The target was the chloroplastic 20 kDa chaperonin from Heterotrichida.

Target sequence: MFSQFRKFTPLLNRVVIKRLDAPKKSAGGILLPESAEKDLQVGEVVSAGPGTHDDYGNFQEIGVKAGQKVLLPAYGGQAFEFQDQKYTIYKDSEILAVLE

Starting minibinder sequence: KVRVRPVRLSRRQKRRLRRLLRFYRKADRKLNGLPDIEPGDAEMDREAAEKAEKIKDSPEQRRWLRLIIRALEMLLEQNQ

All structures and changes in binding described here were computed predictions, and none was checked by experiment.

The binder mutation K51Y, in helix 2, increased predicted affinity. K51 had formed a hydrogen bond to the backbone of target I30. The tyrosine bonded to the backbone of target L31 instead and lay against L31, L32 and P33, probably benefiting from a ring that could cover this nonpolar loop. Nearby, binder Q61 replaced binder Y24 as a hydrogen-bond partner of target L31. This mutant became the working design.

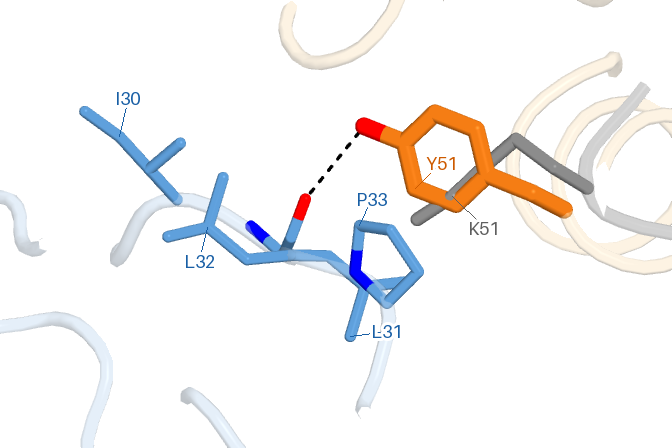
K51Y is shown with the old side chain in gray, the new one in orange, and target I30, L31, L32 and P33 in blue. Each close-up shows one of several predicted models, with close polar atoms joined by dashes; the description keeps to bonds found in a majority of the models.

K54I, also in helix 2, left predicted affinity about the same. The lysine had rested against target L31, whereas the isoleucine found no lasting contact, suggesting that this interaction contributed little. K54 was retained.

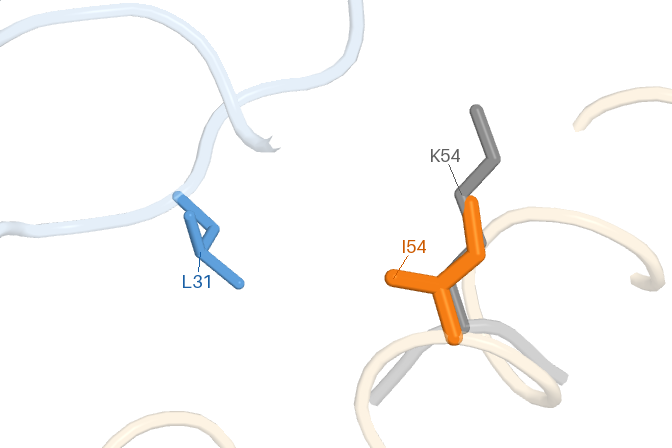
K54I is shown beside target L31.

In the binder's N-terminal loop, R3K was predicted to be harmless but offered no gain. Lysine gave up the arginine's hydrogen bond to the backbone of target G63 and its packing against target V98. The backbone-to-backbone hydrogen bond with V98 survived and may have mattered more. The working design kept R3.

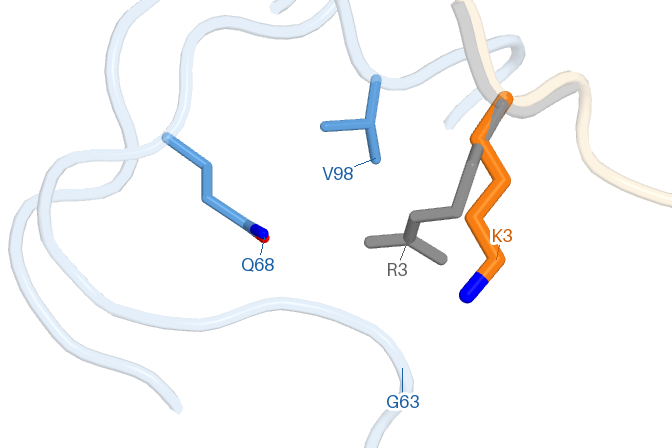
R3K is shown with target G63, Q68 and V98.

Predicted affinity rose with R5M, in the same loop. The arginine's salt bridge to target D92 and hydrogen bond to that residue's backbone were lost. Methionine preserved the contacts with target I95 and L96, including the backbone pairing with L96, and also reached G63. A flexible, uncharged chain apparently suited this largely nonpolar patch better. R5M was carried forward.

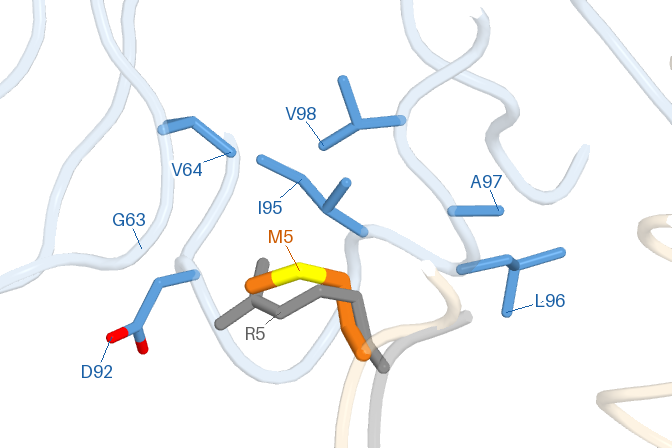
R5M is shown with target residues including G63, D92, I95 and L96.

M5Y, at the same position, caused a large decrease in predicted affinity. Tyrosine kept the backbone pairing with target L96, hydrogen-bonded to the backbone of G63 and met V64 and V98, but it lost the methionine's packing against I95 and L96. The rigid ring may have been unable to settle where methionine did. M5 stayed.

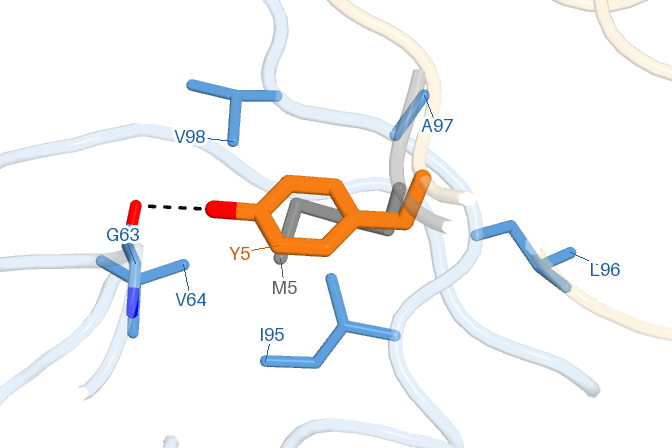
M5Y is shown with target G63, V64 and I95 through V98.

Back in helix 2, Y51V was predicted to be harmful. Valine still touched target L31, but lacked the tyrosine's hydrogen bond and its reach to L32 and P33. Binder Q61 also lost contact with target I30. Hydrophobicity alone thus seemed insufficient at this position, and Y51 was kept.

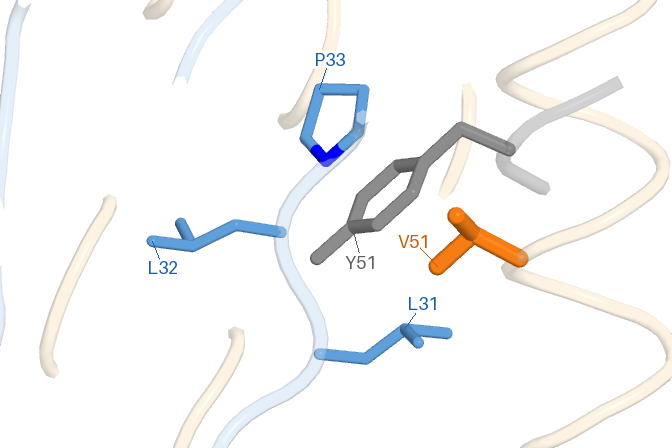
Y51V is shown beside target L31, L32 and P33.

With L75Y, in helix 3, predicted affinity fell sharply. Leucine had sat against target L96, which the tyrosine only grazed. Binder V7 and L9 picked up contacts with L96, and binder Q13 gained a hydrogen bond to the target's own Y75, but these did not compensate. The larger aromatic side chain probably fitted poorly, and the mutation was dropped.

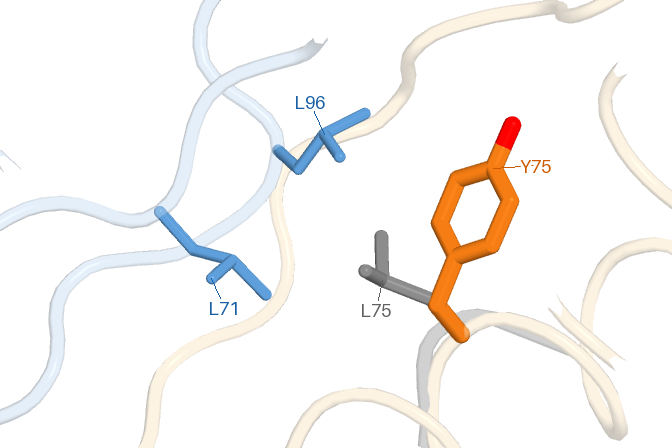
L75Y is shown with target L71 and L96.

V4M, in the N-terminal loop, was predicted to be very harmful. Valine had made only glancing contact with target L96 and A97, while methionine lay more fully against A97, so the contacts did not explain the loss. One possibility is that the β-branched valine helped hold the loop extended for backbone pairing. V4 was retained.

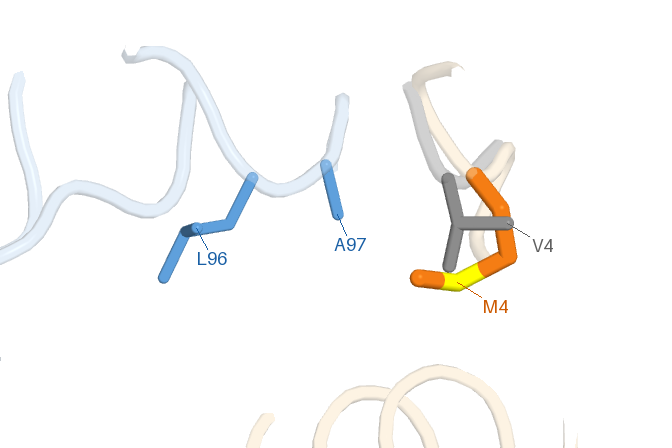
V4M is shown beside target L96 and A97.

Predicted affinity decreased greatly with A71Y, in helix 3. The alanine had lightly brushed target L71, A97 and L99, and the tyrosine could not be placed reliably in the modelled complex. There may have been too little room for a ring against these strand residues, although the uncertain structure left this open. The working design kept A71.

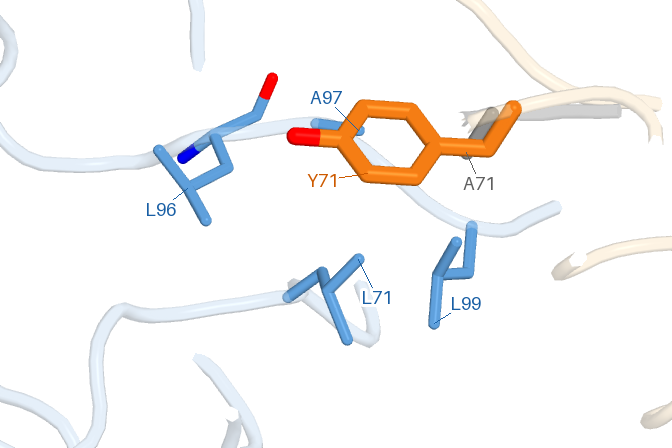
A71Y is shown with target L71, L96, A97 and L99.

The loop mutation L9V was predicted to be neutral. Leucine had only skimmed target L96, and the shorter valine made no persistent contact, so there was presumably little to lose. The mutation was not adopted.

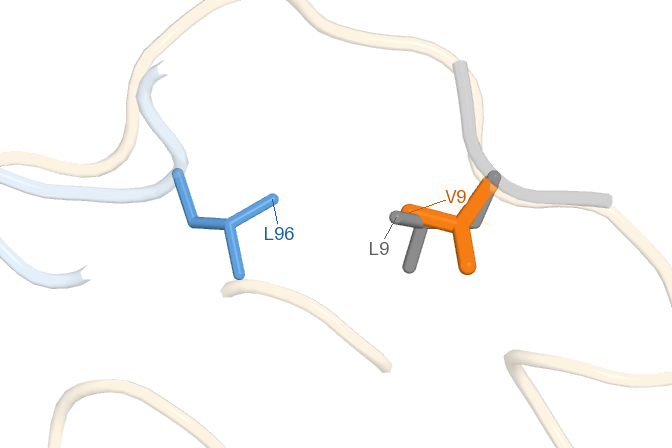
L9V is shown beside target L96.

At the binder's N-terminus, K1H was predicted to be helpful. Lysine and histidine made the same backbone-to-backbone hydrogen bond with target E100, leaving no evident structural reason for the gain. H1 joined Y51 and M5 in the working design.

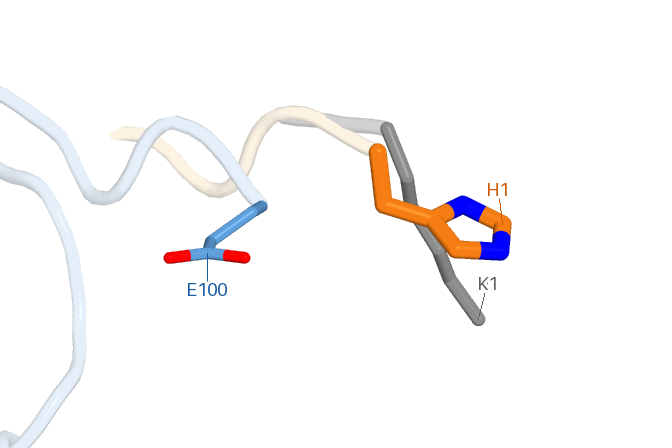
K1H is shown beside target E100.

Q61R, in helix 3, brought a steep fall in predicted affinity. Glutamine had hydrogen-bonded to the backbone of target G29 and L31 while resting against I30. Arginine merely lay against G29, and binder W64 lost its contacts with target L20 and V42. The glutamine amide can both donate and accept hydrogen bonds, which probably matched this loop backbone better than the longer, donor-only arginine side chain. Q61 stayed.

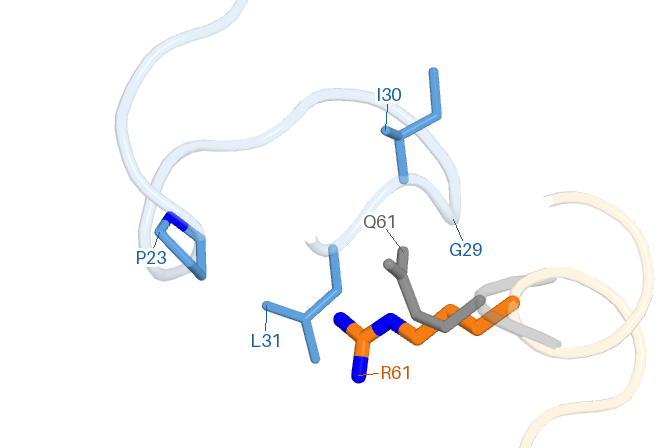
Q61R is shown with target P23, G29, I30 and L31.

Further along helix 3, A71L was predicted to be strongly harmful. Leucine engaged target L71 and A97 more closely than alanine had, and binder M5 gained contact with A97. However, binder L17, Y51 and K54 lost their contacts with target L40, L32 and L31, respectively. Together with A71Y, this suggested that bulk here pushed other parts of the interface apart. The mutant was set aside.

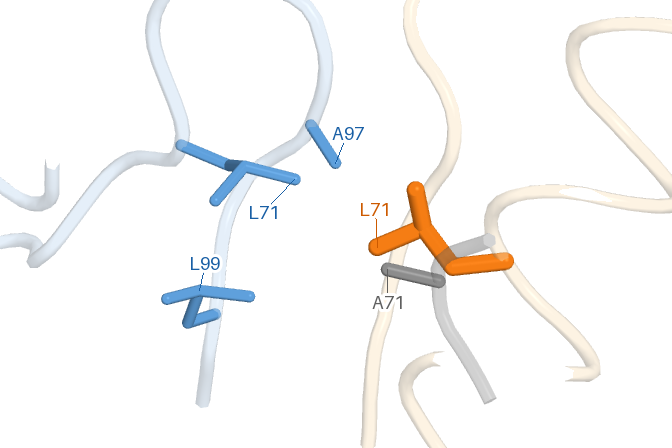
A71L is shown with target L71, A97 and L99.

Predicted affinity fell substantially with the helix 3 mutation L75F. Phenylalanine contacted target L96 as leucine had, so the contacts gave no explanation. Because tyrosine had also fared badly, the size or flat shape of the ring was a likelier cause than the tyrosine hydroxyl. L75 was kept.

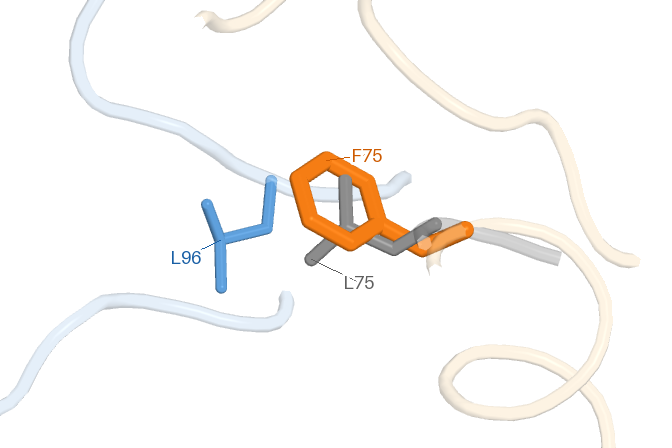
L75F is shown beside target L96.

In helix 1, Y24F increased predicted affinity. Both rings lay against target P33 and A36. Elsewhere, binder L20 gained contact with target D39, and binder V2 lost contact with target L99. The tyrosine's hydrogen bond to the target had disappeared when Y51 was introduced, so removing the hydroxyl may have avoided the cost of burying an unpaired polar group. F24 entered the working design.

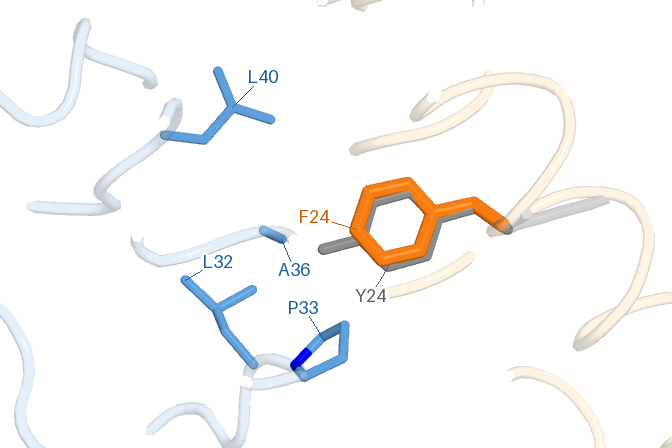
Y24F is shown with target L32, P33, A36 and L40.

H1S, at the N-terminus, made no appreciable difference to predicted affinity. In the working design, histidine now only brushed target V98 and L99. Serine restored the backbone pairing with target E100, while binder V2 regained contact with target L99 and binder R63 bonded to the E100 backbone. These contacts near the end of the target chain appeared to add little, and H1 was retained.

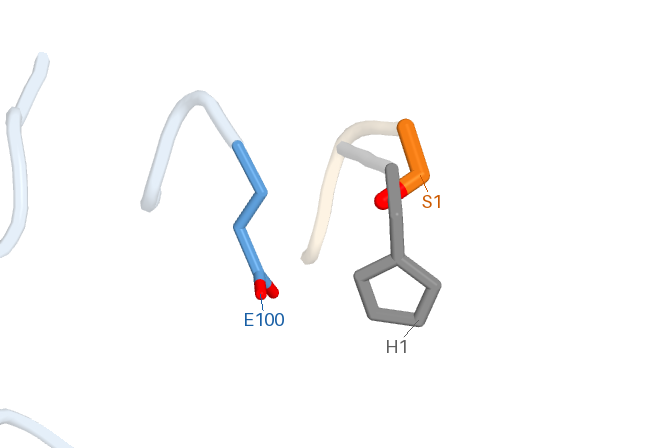
H1S is shown beside target E100.

The best design of the series combined K1H, R5M, Y24F and K51Y. Its predicted affinity was far higher than that of the starting minibinder, and its interface was modelled with confidence.

Final sequence: HVRVMPVRLSRRQKRRLRRLLRFFRKADRKLNGLPDIEPGDAEMDREAAEYAEKIKDSPEQRRWLRLIIRALEMLLEQNQ

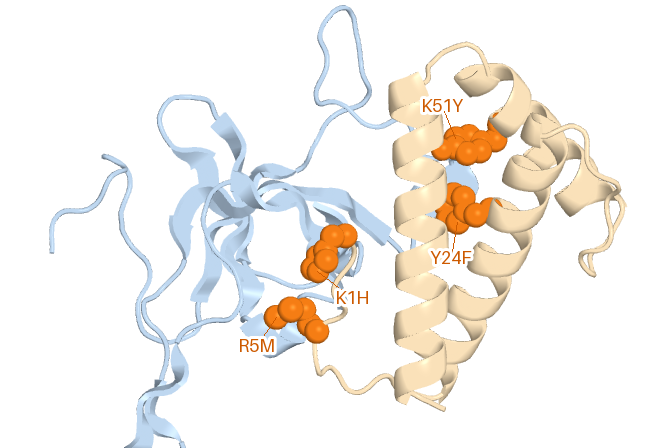
The whole final complex is shown with the target in pale blue, the binder in pale orange, and side chains that differ from the start as orange spheres.

Overall, the predictions favored a binder that held both the target's G29–P33 loop and its C-terminal strand. At the loop, they favored a tyrosine at binder position 51 that combined packing with a hydrogen bond, a glutamine at 61 to pair with the target backbone, and a plain aromatic ring at 24, beside F23, against target P33. Along the strand, binder positions 3 and 5 supplied backbone hydrogen bonds, and the preferred side chains were valine at 4, a flexible hydrophobe at 5, a small residue at 71 and an aliphatic leucine at 75. Histidine was favored over lysine at position 1, with serine about as good.

Other parts of the modelled interface were never varied: the broad contact made by binder W64, the salt bridge from binder R16 to target D39, and binder L17, L20 and L72 around target L40. Binder positions 3, 9 and 54 tolerated the substitutions tried. The predictions argued against bulk at 71, aromatic rings at 5 or 75, methionine at 4, arginine at 61 and a short side chain at 51, even where such changes created new contacts.